# A minibinder against a YkgJ family cysteine cluster protein

The target is a YkgJ family cysteine cluster protein from Bacillota.

Target sequence: MGDLPCKGCKGLCCGPVPISERELRHIKKHIKKMPAKRRDSLKNQQRFLGTCIFFDEANDCCGIHPVRPAICRAFGHHQNLVCFRKPEAASAKTYYPDEKAVGTLSIDFTWKDFG

Starting binder, the first baseline: NRKIKRFFKRMAKSALKELKKGEGDEEILRHEALRAIAGYVFGPGYDHASYKYLERLVEERDSSNKELKKKAVKVKKKGNVKEIIELLEILIAQ

This is the structural model for those sequences.
């Protein structure tokens, strides 16, 4: 997939996304391994209400990039997941999740759930 | 899901406040407002959908609130700030 213009973006595509049990488990493991100083810095950032709890505003990127949910990796290339800054990257294809969701990240699972 | 719908309603209220304030980047504020409208009207997973995709859904599906959905598609396609504010106010009143 082509690169999206995420540098300089304020997390406009980063919002609540459905995640599977496997994805939740991987995120929890990743956060547990994160140095406490880094975790606290990521947790305490000011974000627009609709922006994902893991968006790293200081670095204009996903703060959990290595363990991003599948929908986040597919973002920007489907007609139901359009990037505001590069809308022409979206195809006529519709993204459908491969795994059953157990909840919505940033709504059902917040920083309280990740320690 | 009531929790997700409540979330998009809160998002719509925030977007309305910021648009009426008139401070900051209008394109970003417009984007966040349109995202809240789409998420609230069409449900989760539609907040980043193109207007063409949403328009096709409205045309091809027998659905409740078809008039409201048509308005949401119209403002996502070519809505000015005034039209977006008007729709946000309608949604929040529900």
């Amino acid at each position: 997939m082509g690169d999206l213009p995420c540098k300089g973006c304020k997390g406009l595509c980063c919002g609540p996304v459905p995640i599977s049990e496997r994805e939740l488990r991987h995120i929890k493991k990743h956060i547990k391994k994160m140095p406490a100083k880094r975790r606290d810095s990521l947790k305490n950032q000011q974000r627009f209400l609709g922006t994902c709890i893991f968006f790293d505003e200081a670095n204009d990127c996903c703060g959990i990039h290595p363990v991003r949910p599948a929908i986040c990796r597919a973002f920007g290339h489907h007609q139901n997941l359009v990037c505001f800054r590069k809308p022409e990257a979206a195809s006529a294809k519709t993204y459908y999740p491969d795994e059953k969701a157990v909840g919505t990240l940033s709504i059902d699972f917040t920083w309280k759930d990740f320690g | 899901n009531r929790k997700i719908k409540r979330f998009f309603k809160r998002m719509a209220k925030s977007a309305l406040k910021e648009l009426k304030k008139g401070e900051g980047d209008e394109e970003i504020l417009r984007h966040e407002a349109l995202r809240a409208i789409a998420g609230y009207v069409f449900g989760p997973g539609y907040d980043h959908a193109s207007y063409k995709y949403l328009e096709r859904l409205v045309e091809e599906r027998d659905s409740s609130n078809k008039e409201l959905k048509k308005k949401a598609v119209k403002v996502k396609k070519k809505g000015n700030v005034k039209e977006i504010i008007e729709l946000l106010e309608i949604l929040i009143a529900q």

All structures and binding effects described here are computed, not measured.

## Helix 1 and helix 3

The first mutant combines K3E, F7W and Y53E. Binder K3 touches target I107 and forms a salt bridge with D108. Binder F7 lies against target P16, L49, G50 and I107, while Y53, in helix 3, grazes target N80. Predicted recognition of the target is far poorer. No reliable pose emerges. Placing a negative charge beside target D108 may contribute, but the three mutations cannot be separated.

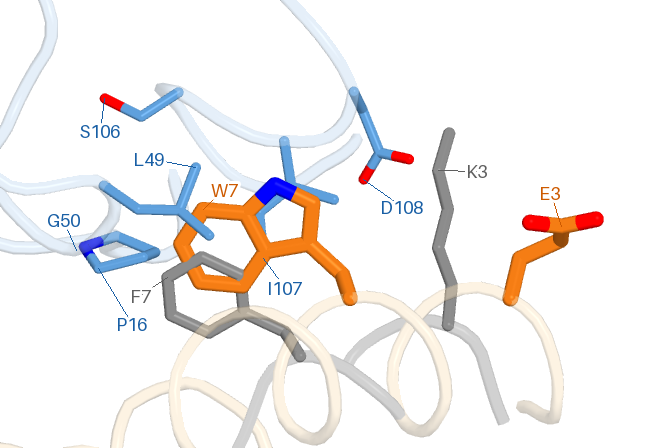
F7W and K3E near target P16, L49, I107 and D108, with old side chains gray, new ones orange and target residues blue. Each close-up shows one of several predicted models, with close polar atoms joined by dashes; the text goes by what most predictions agree on, which may be fewer bonds.

## Helix 2 and the following loop

H31F replaces a helix 2 histidine that rests on target L12 and F84. The modeled complex suggests essentially no change in binding. Phenylalanine meets the same two residues, so either ring seems adequate for this hydrophobic patch. H31 stays.

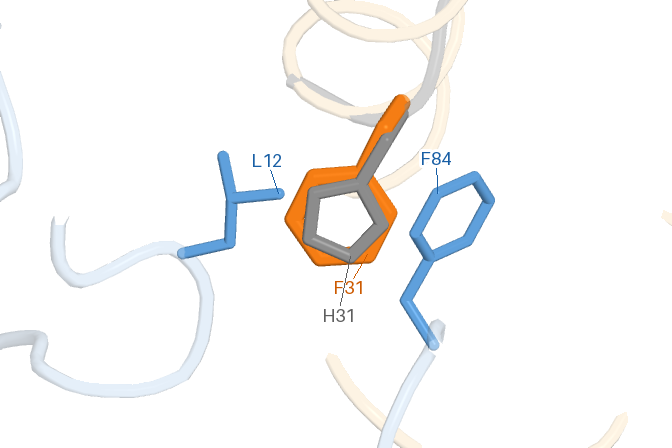
H31F beside target L12 and F84.

H48R changes a binder loop residue that touches target C13 and F75. By prediction, this mutant should bind about as the baseline does. Arginine keeps both contacts and adds hydrogen bonds to the backbone of target C13 and V82, the latter through its own backbone. The extra bonds bring no evident benefit, and the mutation is left out.

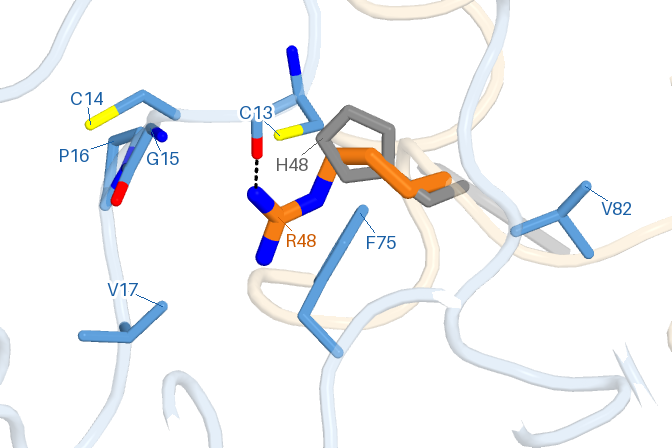
H48R with target C13, V17, F75 and V82.

Next come R35K, H48Y and A93S together. Binder R35 hydrogen-bonds to the backbone of target G50, H48 touches target C13 and F75, and A93, in helix 5, has no lasting contact. Predicted affinity shows no real departure from the baseline. K35 bonds to the backbone of target G11 and L12, while Y48 has no steady partner. A gain and a loss may cancel, and none of the three is kept.

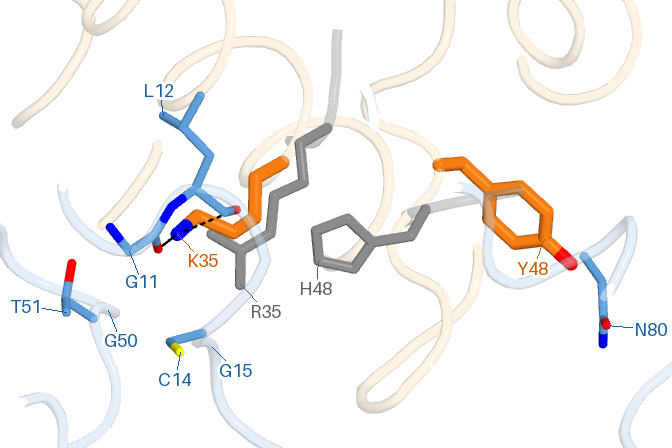
H48Y and R35K with target G11, L12, G50 and N80.

F7L, E32Y and R35I alter the binder's ring on target P16, L49, G50 and I107, a glutamate skimming target L12, and the arginine bonded to target G50. When modeled, the combination appears to impair binding. L7 reaches only target L49 and G50. Y32 meets target L12 and F48 and bonds to the L49 backbone, and I35 lies on target L12 and F84. These additions may not repay the lost ring and hydrogen-bond donor.

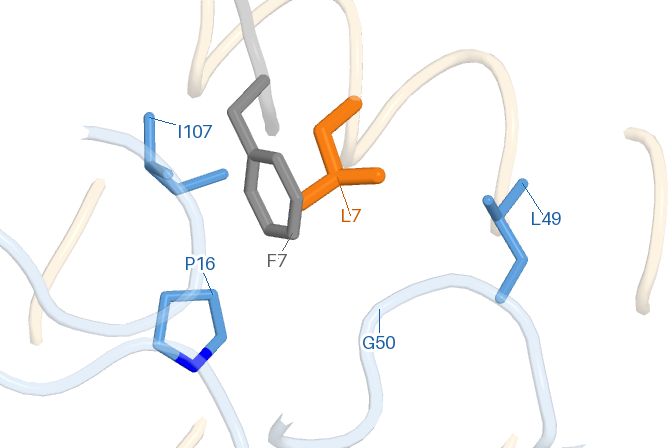
F7L among target P16, L49, G50 and I107.

H48K puts lysine in place of the histidine on target C13 and F75. Its computed binding is stronger than that of the baseline. K48 hydrogen-bonds to the target C13 backbone and lies along V17, I71 and F75. Lysine probably suits this pocket because its flexible hydrocarbon stem can cover nonpolar side chains while its amine finds a carbonyl. Binder R35 also shifts its bond from target G50 to G11. H48K enters the baseline.

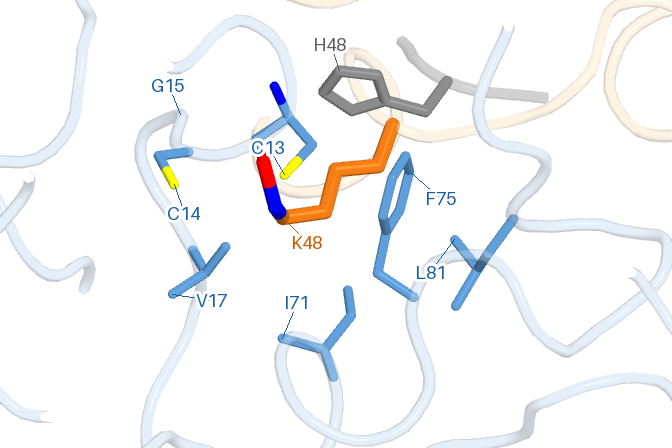
H48K with target C13, V17, I71 and F75.

## Helix 4

V73I enlarges a binder residue that has no steady contact with the target. In this mutant, predicted recognition is poorer. I73 makes no lasting contact either, yet binder F8, I28 and E32 lose their respective contacts with target P16, C9 and F48, while others form elsewhere. The effect seems indirect, and the contacts do not clearly explain it.

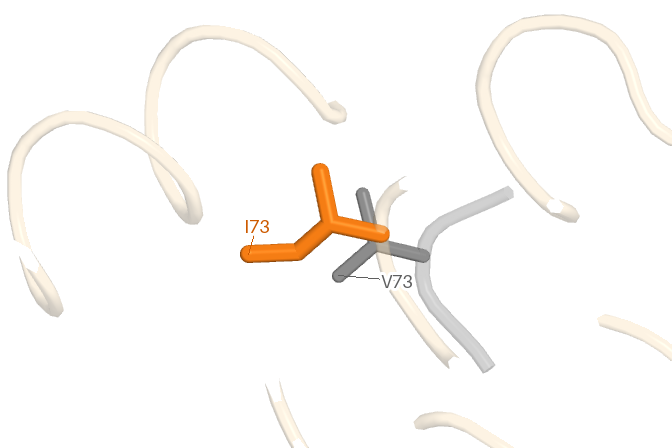
V73I, with no target residue near enough to draw.

## Binder positions 32, 35 and 48

E32Y, now alone, replaces a glutamate that rests against target F48. The model suggests that binding is about unchanged from the baseline. Tyrosine touches target F48 and L49 and bonds to the L49 backbone, but binder R35 trades its bonds to target G11 and T51 for one to G50. The exchange may be roughly even, and E32 stays.

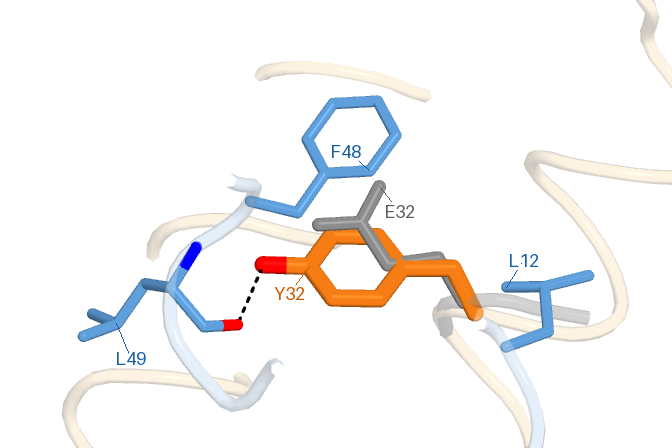
E32Y beside target L12, F48 and L49.

K48Q replaces the lysine that bonds to target C13 and touches V17, I71 and F75. The mutant is expected to bind less avidly than the baseline. Glutamine keeps the C13 bond and the F75 contact but misses V17 and I71. Lysine's reach, and perhaps its charge, therefore seems to matter beyond the hydrogen bond.

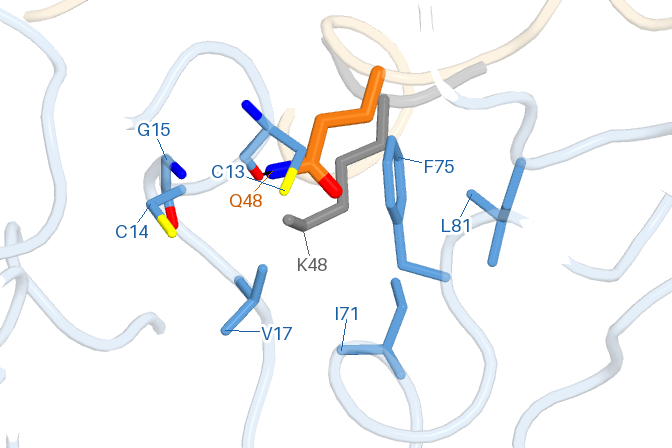
K48Q with target C13, V17, I71 and F75.

E27Q, R35E and K48R come together. Binder E27 brushes target F84, R35 hydrogen-bonds to target G11, L12 and T51, and K48 occupies the pocket beside target C13. Predicted affinity declines steeply from the baseline, and the binder cannot be placed with confidence. R35E is a plausible cause, since a carboxylate cannot donate hydrogen bonds to backbone carbonyls, but it is not tested alone.

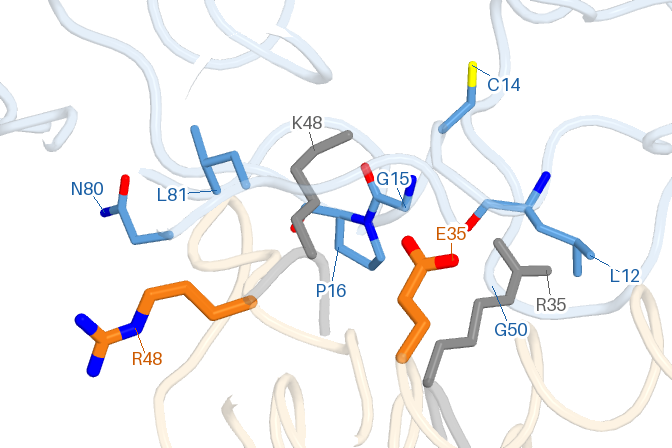
K48R and R35E laid onto the earlier design's pose, near target L12, C14, G50 and L81.

R35K on its own replaces the arginine that touches target L12 and T51 and bonds to T51 and the G11 and L12 backbone. In the model, it appears to enhance binding greatly. K35 bonds to the backbone of target G11 and C14 and still lies against L12. Its compact amine may fit the carbonyls of this loop better than a broad guanidinium group does. The earlier neutral mutant containing R35K also carried H48Y and A93S, which may have masked the benefit. R35K joins H48K in the baseline.

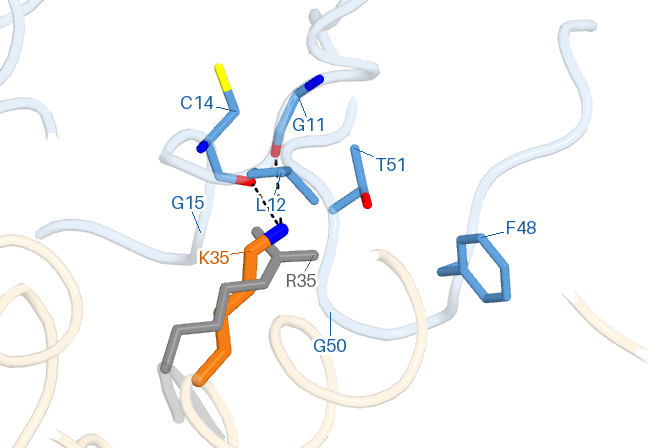
R35K with target G11, L12, C14 and T51.

E32Y returns on this new baseline, where the glutamate still touches target F48. Computed binding is far weaker than the baseline's. Y32 contacts target L12 and F48 and again bonds to the L49 backbone. Helix 1 rearranges its contacts: it gains some, but F7 and M11 leave target L49, and F8 leaves target I107. A mutation that is neutral beside R35 is costly beside K35, perhaps because the fit around lysine leaves less room for a ring.

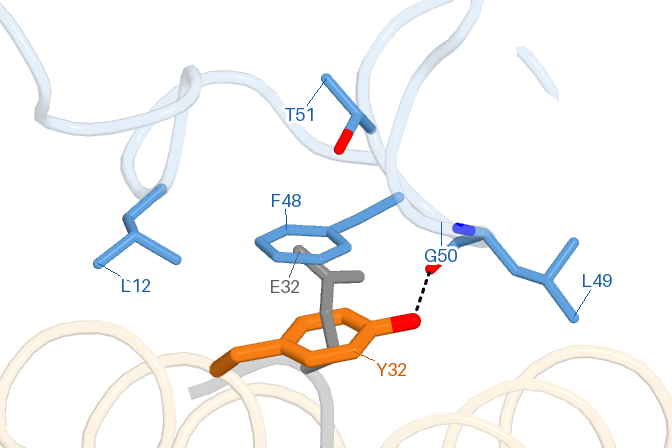
E32Y with target L12, F48, L49 and G50.

## Contacts along the target's cysteine-rich loop

The next mutant carries I28Y, Y46A and D47Q. Binder I28 touches target K10 and F48, Y46 has no stable contact, and D47 only skims target C13, G15 and P16. Predicted recognition is better. Y28 adds target L12 to its partners, while Q47 bonds to the backbone of target C13 and P16 and rests on C13 and G15. Both the broader ring and the longer, hydrogen-donating amide could help, though neither is isolated here. All three mutations enter the baseline.

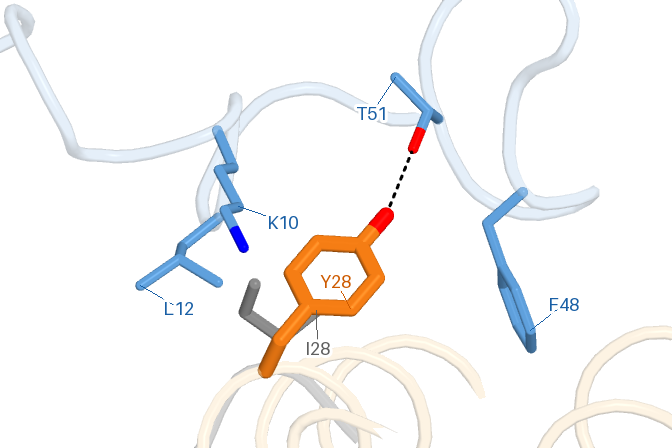
I28Y beside target K10, L12 and F48.

K48W replaces the lysine that bonds to target C13 and now touches V17, I71, C72 and F75. The modeled complex suggests much looser binding. Tryptophan contacts target C13, G15, V17, F75 and L81, with hydrogen bonds to the L12 and V82 backbone, but loses I71 and C72. Binder F8 also leaves target P16 and I107. The bulky ring probably seats differently and disturbs the wider interface.

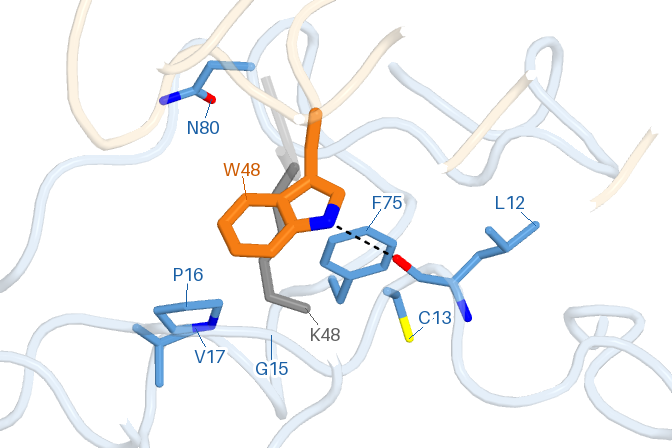
K48W with target L12, C13, V17 and F75.

F8L, H31S and G45Q change three separate contacts. Binder F8 lies on target P16 and I107, H31 lies on target L12 and F84, and G45 shares a main-chain hydrogen bond with target P16. The mutant is predicted to bind far less avidly than the baseline. L8 loses steady contact, S31 bonds to the target L12 backbone but gives up F84, and Q45 merely grazes target P97. Either the smaller side chains or the loss of glycine's backbone freedom could be responsible.

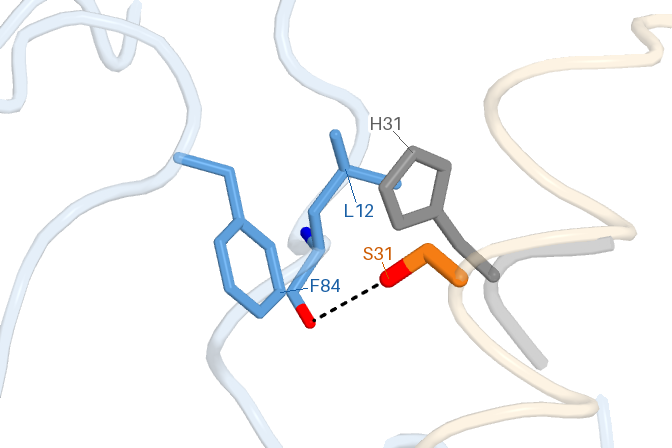
H31S beside target L12 and F84.

L34A, Q47F and K48P follow. Binder L34 has no lasting contact, Q47 bonds to target C13 and P16, and K48 bonds to target C13 from its pocket. Predicted affinity falls far below the baseline. A34 stays off the target, F47 lies along target C13, G15, P16 and V17 without hydrogen bonds, and P48 scarcely reaches target V82. Binder K35 also loses its bonds to target G11 and C14. Neither new loop side chain can donate a hydrogen bond, which likely helps unravel this network.

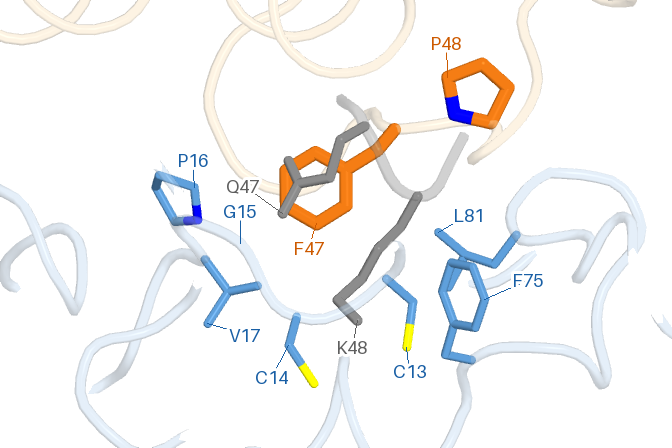
Q47F and K48P with target C13, G15, P16, V17 and F75.

## Around target F48 and F75

Y28I, K48Y and V73I are combined. Binder Y28 touches target K10, L12 and F48, K48 spans target C13, V17, I71, C72 and F75, and V73 is off the interface. The modeled combination appears to leave binding about unaffected. I28 keeps the same partners, and I73 has none. Y48 lacks the C13 hydrogen bond but touches all of lysine's pocket residues, which may explain why it is tolerated here. The baseline stays as it is.

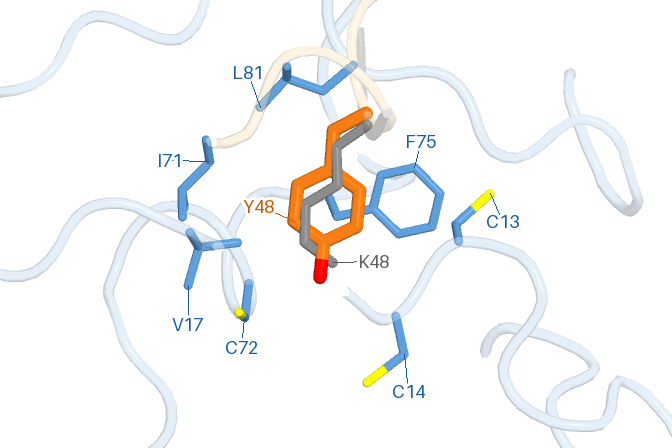
K48Y among target C13, V17, I71, C72 and F75.

L29Y replaces a helix 2 leucine that leans on target F48. Computed binding is on par with the baseline. Tyrosine touches the same residue, and binder S14 picks up target L49. The larger side chain finds no new partner and seems to add little, so L29 stays.

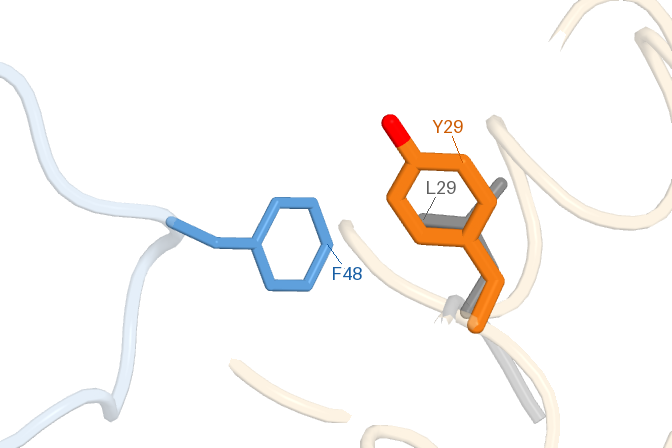
L29Y beside target F48.

K48F exchanges the lysine bonded to target C13 and lying on V17, I71, C72 and F75 for phenylalanine. Predicted recognition is far poorer. The new residue touches target C13, F75 and L81 and makes a main-chain bond with V82, but misses V17, I71 and C72. As with tryptophan, binder F8 loses target P16 and I107. The contrast with tyrosine suggests that where the ring settles matters, although that mutant carries other changes too.

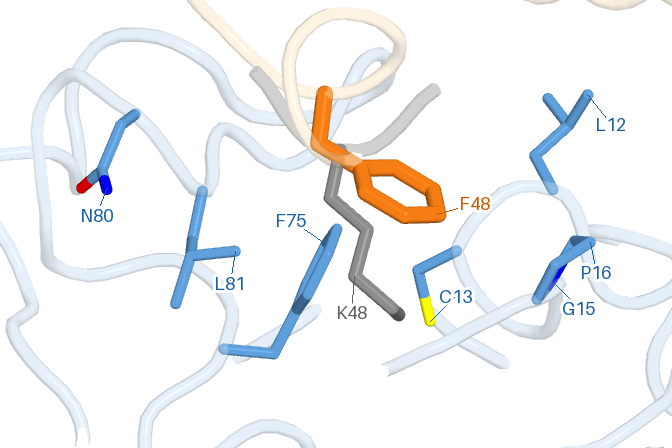
K48F with target C13, F75 and L81.

## The whole interface

The best design carries I28Y, R35K, Y46A, D47Q and H48K. It is predicted to bind far better than the starting binder, and its interface is modeled with confidence.

Final binder: NRKIKRFFKRMAKSALKELKKGEGDEEYLRHEALKAIAGYVFGPGAQKASYKYLERLVEERDSSNKELKKKAVKVKKKGNVKEIIELLEILIAQ

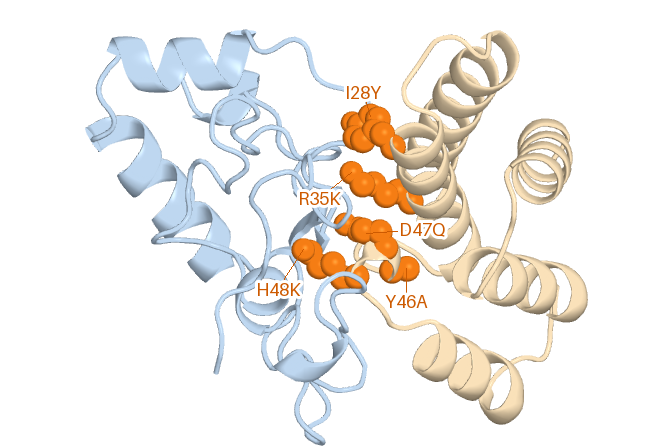
The final complex, with the target pale blue, the binder pale orange and the side chains that differ from the start as orange spheres.

The predictions favor slender hydrogen-bond donors facing the target backbone from G11 to P16. Lysines at binder positions 35 and 48 have the clearest support, each from a single mutation. K35 bonds to target G11, C14 and G50, while K48 bonds to target C13 and reaches across V17, I71, C72 and F75. Glutamine at 47 and the backbone of glycine at 45 extend this network, although their evidence comes from combined mutants.

Around that core, the models favor broad nonpolar contacts: binder F7, F8 and M11 over target P16, L49 and I107, hydrophobic residues at binder positions 28 and 29 against target F48, and a ring at position 31 on target L12 and F84. Binder K3 and D25 add salt bridges to target D108 and K10, respectively.

The predictions disfavor glutamine, phenylalanine or tryptophan at binder position 48, tyrosine at 32 alongside K35, and V73I alone. Combinations that reverse interface charges, shrink the contacting rings or remove the loop's donors also fare poorly. Extra contacts alone do not ensure better predicted binding, especially when they displace those already in place.